# Nanobody edits at the surface of a MoaF-like protein

The nanobody covered a patch of strands and adjoining loops on its target, a MoaF-like domain-containing protein from Bacteroidota. This surface mixed aromatic and aliphatic side chains with polar and charged ones. All structures and binding outcomes described here were computed, not measured.

Target sequence: MEAQGQPFRKIETGILTLDVPKSPYPAIGKRVEVDFGEISFVLDFKDQEQMNFKGQNGAMDSVAYTATEIAPNVYMVYWHEPHVGDSVVHIQDFTQSVVYKNITSRNGEFLHLKGTLKIVN

Starting nanobody: QVQLVESGGGLVQPGGSLRLSCAASGFTFSLSSMYWVRQAPGKGPEWLSHMDWGDGNKKYTDSVKGRFTISRDNAKNTLYLQMNSLKPDDTAVYYCVARSIDYFGLDYWGQGTQVTVSS

The predicted pose of the binder on its target:
């Protein structure tokens, strides 16, 4: 009977916002620049729960966010924008400095962007 | 600052044609959904047509389908509405509306252009 080499791992399932231990998100207390080519943003991660963001034209908003580590140094970071009704998901890869962004608009429009990310002070 | 300036309205006889333009600035036009909305006197706004991001999907209400054509020129930051087979019921102020992720999905409205279809 040959062994596979890796033990079984228990996978926690259910609602992500309940009882799931939060991983240290590397940008807490810092700002992240995200650049999607024609448009860019600065994300200011205030703490484990609040993020302020600013567009290149100076527009700003504040959201409750969640960051979940989904692979080593790769985070799914997501929030809902209550003023406009949009939902946003980032996949942030800090090893390759790449970000993927999905927006579902209030009206059902669906936008997918790929860009670069950089932690700045 | 977002600016949307409509032009091309005017007086036209039933059965005529008109082309509206909307010049846009202050946001990333190519990453915006663009809409035409009209409002006749004493009525609520009617959302006629839109184009999703870039040259994405075009949608029309039943009252204008087949008669009106929405288009955009991203190089000129300009949205168009070609209106054919105009009817008196098409009389309204026509607005260009933009929804851009630059402003986190907020709707921005132009000042409108009057279209009057009358003998």
């Amino acid at each position: 009977m040959e062994a596979q080499g890796q033990p079984f791992r228990k996978i926690e399932t259910g609602i992500l916002t309940l009882d799931v231990p939060k991983s240290p998100y590397p940008a807490i207390g810092k700002r992240v620049e995200v650049d999607f080519g024609e448009i860019s943003f600065v994300l200011d991660f205030k703490d484990q729960e609040q993020m302020n963001f600013k567009g290149q034209n100076g527009a700003m908003d504040s959201v409750a966010y969640t960051a979940t580590e989904i692979a080593p140094n790769v985070y799914m970071v997501y929030w809902h924008e209550p003023h406009v009704g949009d939902s946003v998901v980032h996949i942030q890869d800090f090893t390759q400095s790449v970000v993927y962004k999905n927006i579902t608009s209030r009206n059902g429009e669906f936008l997918h962007l790929k860009g670069t990310l950089k932690i700045v002070n | 600052q977002v600016q949307l300036v409509e032009s091309g309205g005017g007086l036209v006889q039933p059965g005529g044609s008109l082309r509206l333009s909307c010049a846009a600035s202050g946001f990333t036009f190519s990453l915006s959904s663009m809409y035409w909305v009209r409002q006749a006197p004493g009525k609520g706004p009617e959302w006629l047509s839109h184009m999703d991001w870039g040259d994405g999907n075009k949608k029309y209400t039943d009252s204008v389908k087949g008669r009106f054509t929405i288009s955009r020129d991203n190089a000129k930051n300009t949205l168009y509405l070609q209106m054919n087979s105009l009817k008196p019921d098409d009389t309204a102020v026509y607005y260009c509306v933009a929804r851009s992720i630059d402003y986190f999905g907020l709707d921005y409205w132009g000042q409108g252009t009057q279209v009057t279809v009358s003998s």

Residues were numbered sequentially along each chain, not by an antibody scheme. Each round edited the parent sequence, meaning the best design up to that point.

## 1. R99L and F104L

In the binder's CDR3, R99 formed salt bridges with target D86 and E109, while F104 lay against target F41, F53, A59 and M60. Modelled with the target, the variant was seemingly a much weaker binder and was dropped. It had no reliable pose. Lost charge pairing or poorer hydrophobic packing could have been responsible.

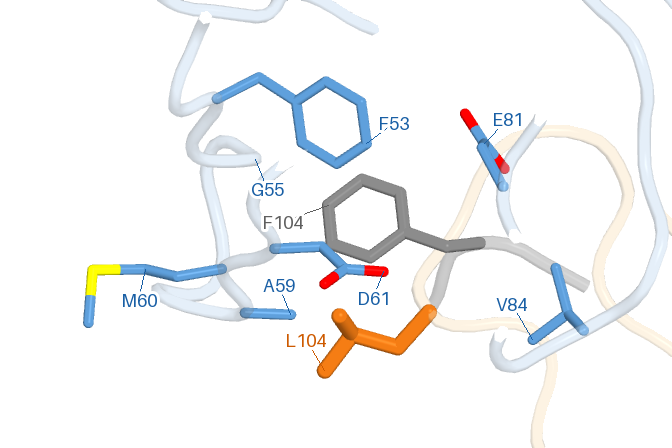
F104L near target F53, A59 and M60, overlaid on the parent pose, with the old side chain gray, the new one orange and target residues blue. In every panel, a dashed line is a polar contact in that particular model; only those that persist from model to model count as bonds in the text.

## 2. T28V, D52V and F104P

Binder T28 (CDR1) touched target E38, D52 (CDR2) sat near the like-charged target E109, and F104 occupied the hydrophobic patch. These edits likely made the binder far tighter, and the variant became the parent sequence.

V28 added contact with target I39, and V52 rested against target N107 and E109. P104 kept the phenylalanine's partners and added target G55. Relief of charge repulsion and a compact, stiffer CDR3 plausibly outweighed three hydrogen bonds lost from CDR1, although no edit could be credited individually.

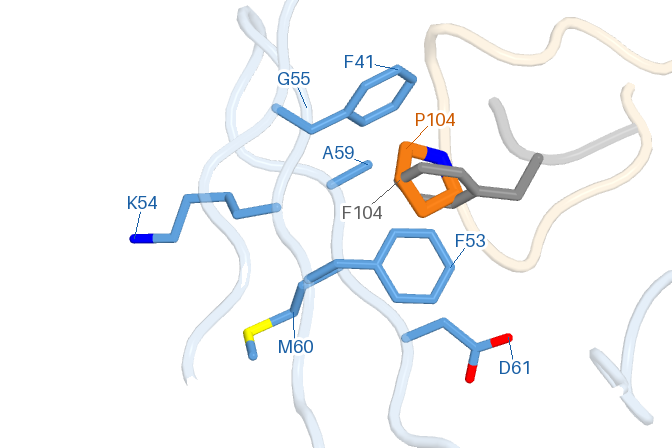
F104P beside target F41, F53, G55, A59 and M60.

## 3. Y35L, I101M and D102M

Binder Y35 hydrogen-bonded to target R106 and N107. In CDR3, I101 contacted target I39 and I103, and D102 also met I39. The variant was predicted to engage the target much less strongly than the parent sequence and was discarded. No dependable pose emerged. Leucine could not supply the tyrosine's hydrogen bonds, and the flexible methionines may have fitted poorly.

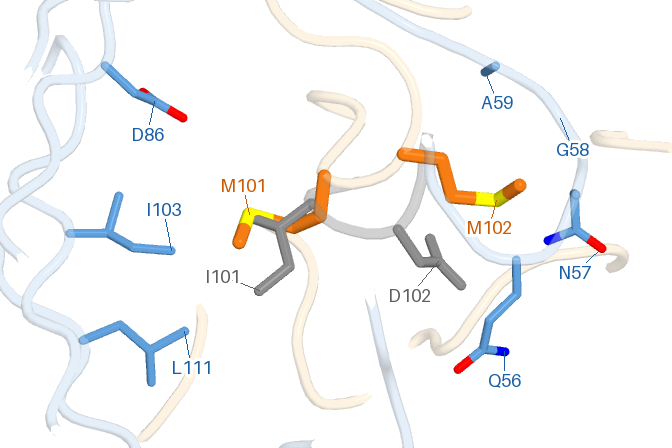
I101M and D102M near target Q56, N57, I103 and L111, overlaid on the parent pose.

## 4. S33W

Binder S33, in CDR1, had no consistent target contact. The modelled variant appeared to be a much weaker binder and did not replace the parent sequence.

W33 reached target S105 and hydrogen-bonded to E109, but the pose shifted and binder Y35 lost its hydrogen bond to target R106. The bulky indole may have been hard to accommodate in this sequence.

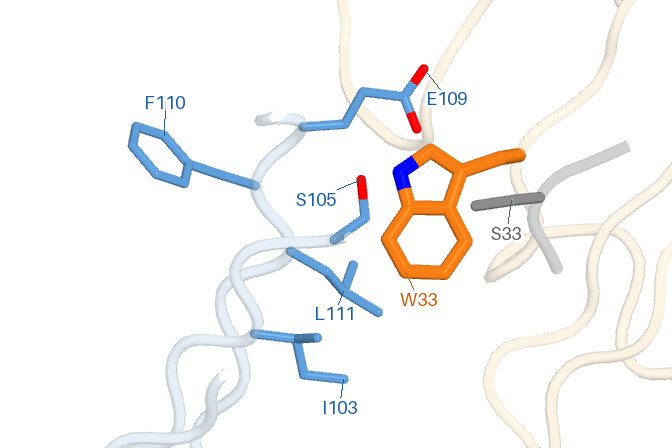
S33W beside target S105, E109, F110 and L111.

## 5. S33W and S100A

Neither binder S33 nor S100, in CDR3, made steady contact with the target. Together, the edits likely produced a tighter binder, and both were carried forward.

W33 now spanned target S105, E109, F110 and L111 and hydrogen-bonded to E109, as did binder H50. A100 made no steady contact, yet it was the only difference from round 4. It may have altered CDR3 so that the tryptophan could settle, though the contacts did not reveal a mechanism.

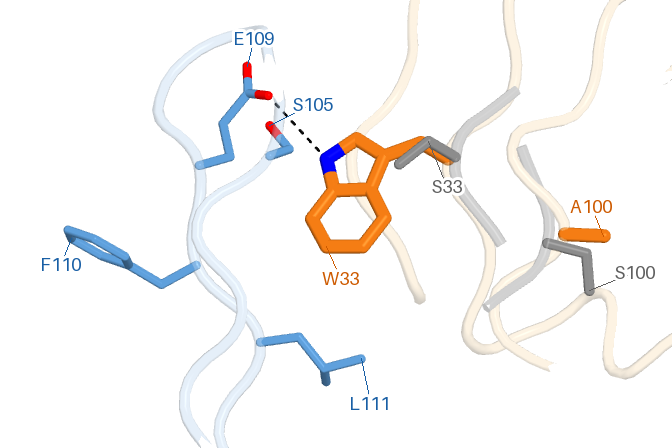
S33W and S100A with target S105, E109, F110 and L111.

## 6. L31Q and G105D

Binder L31 grazed target E38 and L111, and binder G105 lay at the edge of target M60, D61, H83 and V84. Predicted engagement was far weaker than for the parent sequence, which was retained. The variant could not be placed reliably. An aspartate might have crowded this site or repelled target D61, but the effect of L31Q was not separated.

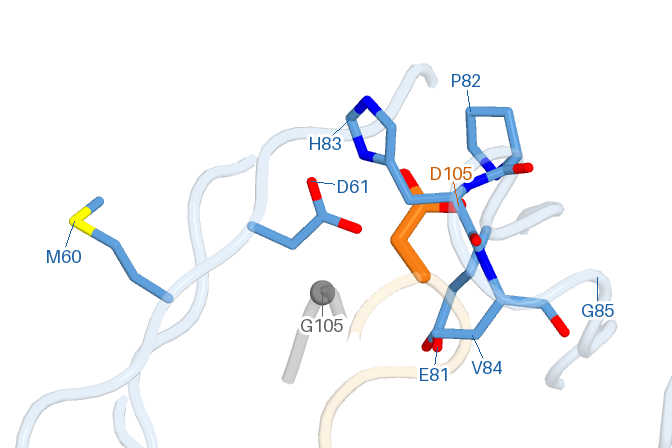
G105D near target M60, D61, H83 and V84, overlaid on the parent pose.

## 7. R99G and Y103L

Binder R99 now paired with target E81 and D86 and rested on V84, while binder Y103 lay against target N57 and A59. In the model, the variant looked like a much weaker binder and was set aside.

G99 held no steady contact, L103 only brushed the tyrosine's partners, and the pose moved. Loss of both salt bridges and the aromatic ring's packing probably loosened CDR3.

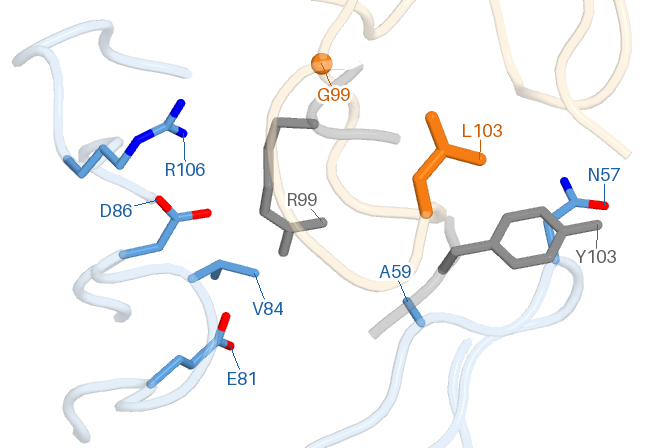
R99G and Y103L with target N57, A59, E81, V84 and D86.

## 8. V52K, R99E and I101R

Binder V52 touched target E109, R99 bridged target E81 and D86, and I101 contacted target I39 and I103. The edits likely made the binder far looser and were not kept. No credible pose was obtained. Glutamate facing two acids and arginine among hydrophobic groups would both be unfavorable, perhaps outweighing any attraction between K52 and target E109.

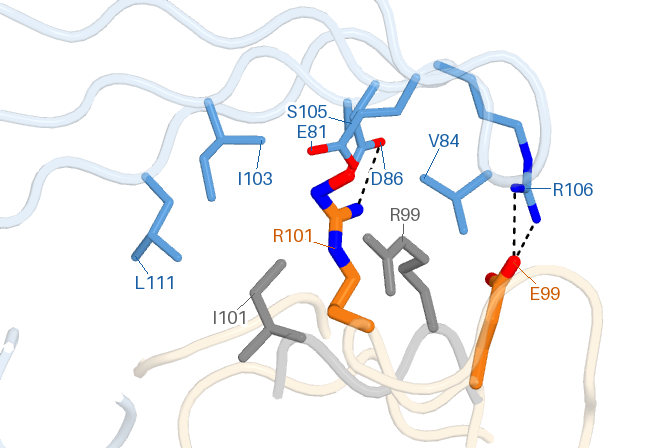
R99E and I101R with target E81, D86, I103 and L111.

## 9. V28F and Y103F

Binder V28 lay against target E38 and I39, and binder Y103 against target N57 and A59. The variant was predicted to bind much less strongly than the parent sequence and was dropped. Its placement was uncertain. Phenylalanine may have been too large at position 28, or the tyrosine hydroxyl may have suited its partly polar surroundings.

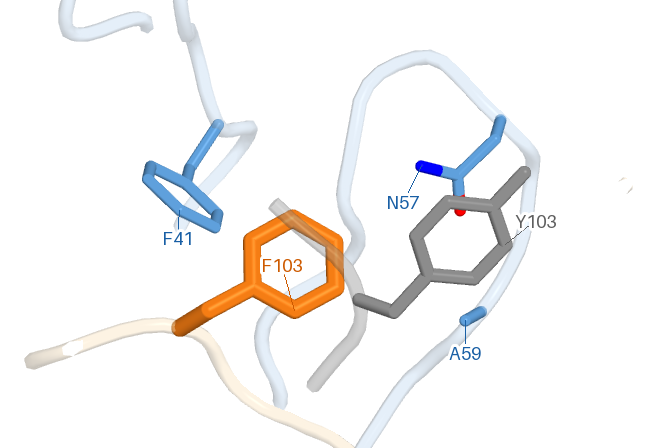
Y103F near target F41, N57 and A59, overlaid on the parent pose.

## 10. S30N and D107P

Binder S30 made marginal contact with target E38, and binder D107 formed a salt bridge with target R106. The modelled variant was seemingly a far weaker binder, so the parent sequence stood. No trustworthy pose was found. Proline removed the acidic partner for target R106 and may have distorted the base of CDR3.

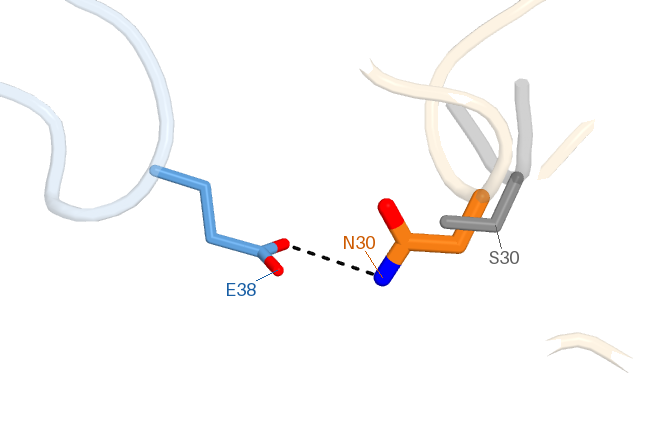
S30N beside target E38.

## 11. H50Y and D107Q

Binder H50, in CDR2, touched target N107 and hydrogen-bonded to E109, while binder D107 paired with target R106. These edits likely loosened binding greatly and were rejected.

In a shifted pose, Y50 touched target E109 without the hydrogen bond, Q107 had no stable partner, and binder W33 lost its own bond to E109. Disruption of this polar network was a plausible cause.

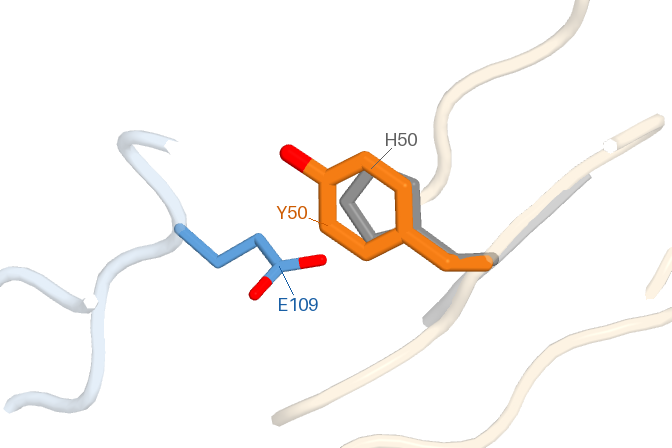
H50Y beside target E109, with the parent binder overlaid on the new pose.

## 12. W33S and P104F

Binder W33 covered target S105 and E109 through L111, and P104 sat on the patch around target F41 and F53. The variant was computed to engage the target far less strongly than the parent sequence and was not kept.

S33 retained only a hydrogen bond to target E109, and F104 did not reach target G55. The pose shifted, and binder H50 lost its bond to E109. Reduced packing probably contributed.

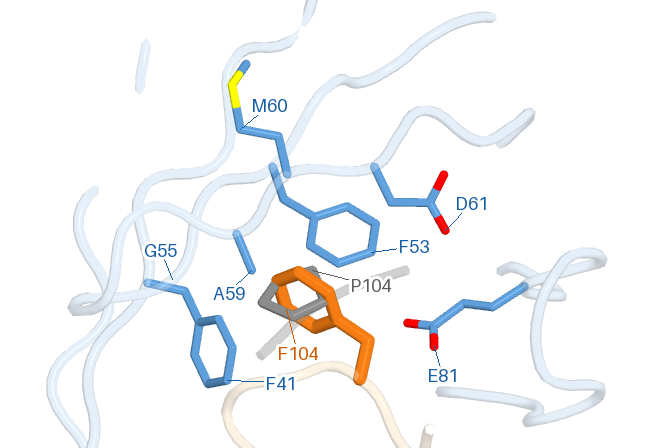
P104F beside target F41, F53, A59 and M60.

## 13. V28I, W33S and P104F

Binder V28 contacted target E38 and I39, while W33 and P104 held the contacts described in round 12. The modelled variant appeared much weaker as a binder and was discarded.

I28 only skimmed the target. F104 touched target K54 and G55 as well as the hydrophobic patch, so lost contact at position 104 could not explain the result. As in round 12, the tryptophan's broad packing and binder H50's hydrogen bond were missing, suggesting a shared cause.

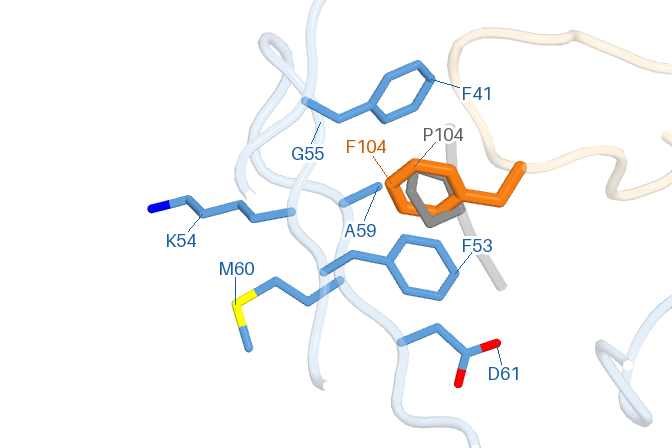
P104F with target F41, F53, K54, G55, A59 and M60.

## 14. L106S

Binder L106, in CDR3, made only slight contact with target V84. The edit likely made the binder tighter, and the variant became the parent sequence.

S106 also just brushed target V84, so the contacts did not explain the gain. A small polar residue may have suited the loop better than a leucine with little to pack against.

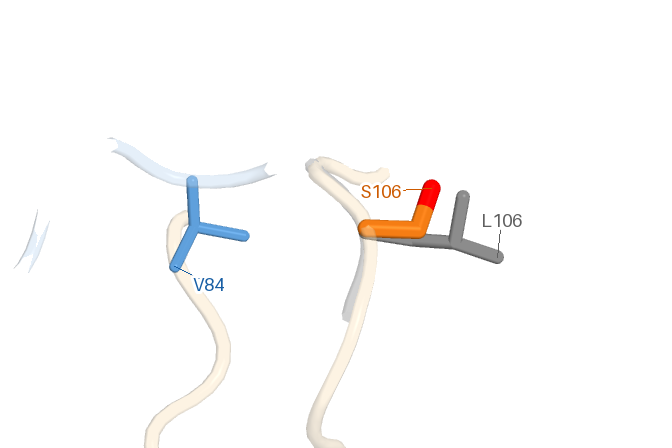
L106S beside target V84.

## 15. Y35L

Binder Y35, in CDR1, hydrogen-bonded to target N107. The variant was predicted to engage the target much less strongly than the parent sequence and was dropped.

L35 scarcely reached target R106 and N107. Binder W33 also lost contact with target F110, and binder D102 lost a backbone hydrogen bond to target Q56. This single edit suggested that the tyrosine's reach and hydroxyl helped seat the wider interface, consistent with round 3.

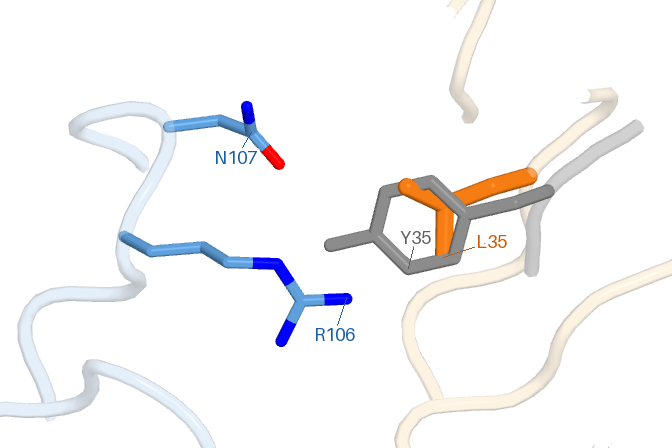
Y35L beside target R106 and N107.

## 16. D102E and G105A

Binder D102 touched target I39 and shared a backbone hydrogen bond with Q56, while binder G105 lay close to target D61. The modelled variant was seemingly a far weaker binder and was not adopted.

E102 preserved the aspartate's contacts, A105 pressed against target D61, and binder Y103 lost contact with target A59. The added methyl may have displaced the loop, which would fit round 6, although neither round isolated position 105.

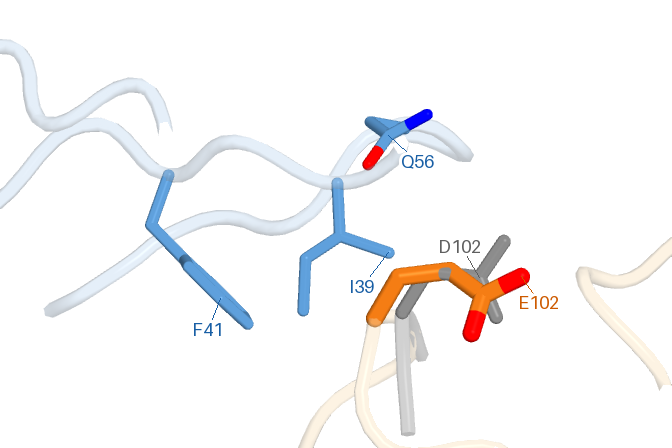
D102E beside target I39, F41 and Q56.

## Final design and target preferences

The best design came from round 14 and carried T28V, S33W, D52V, S100A, F104P and L106S. It had a confidently modelled interface and was predicted to bind far better than the starting nanobody.

Final sequence: QVQLVESGGGLVQPGGSLRLSCAASGFVFSLSWMYWVRQAPGKGPEWLSHMVWGDGNKKYTDSVKGRFTISRDNAKNTLYLQMNSLKPDDTAVYYCVARAIDYPGSDYWGQGTQVTVSS

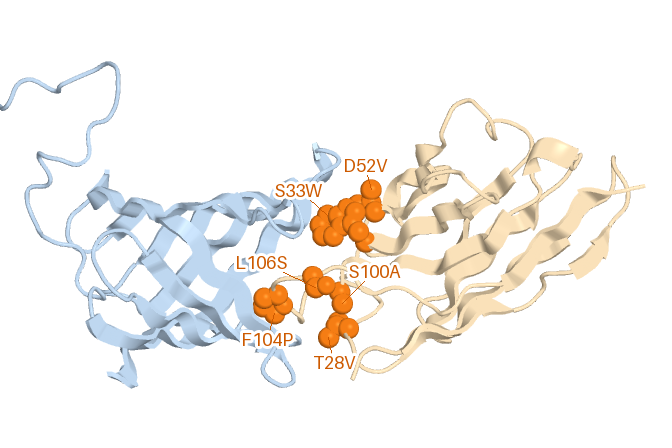
The final complex, with the target pale blue, the binder pale orange and side chains that differ from the start as orange spheres.

On the target's hydrophobic surface, the predictions favored a binder with compact P104 over F41, F53 and M60, aliphatic I101 against I39 and I103, and Y103 along N57 and A59. Binder V28 covered target E38 and I39. Binder W33 was favored across target S105 and E109 through L111, but only when accompanied by A100.

On the polar surface, they favored binder R99 opposite target E81 and D86, binder D107 opposite target R106, and binder Y35 bonded to target N107. Target E109 was best served by hydrogen bonds from binder W33 and H50, a salt bridge from binder K59 and an uncharged valine at binder position 52. Small residues suited binder positions 105 (glycine) and 106 (serine).

The predictions argued against leucine at binder position 35 and tryptophan at 33 without A100. Less certainly, because the edits came in groups, they also disfavored removing the charges at 99 or 107, enlarging G105, and placing acids next to the target's own.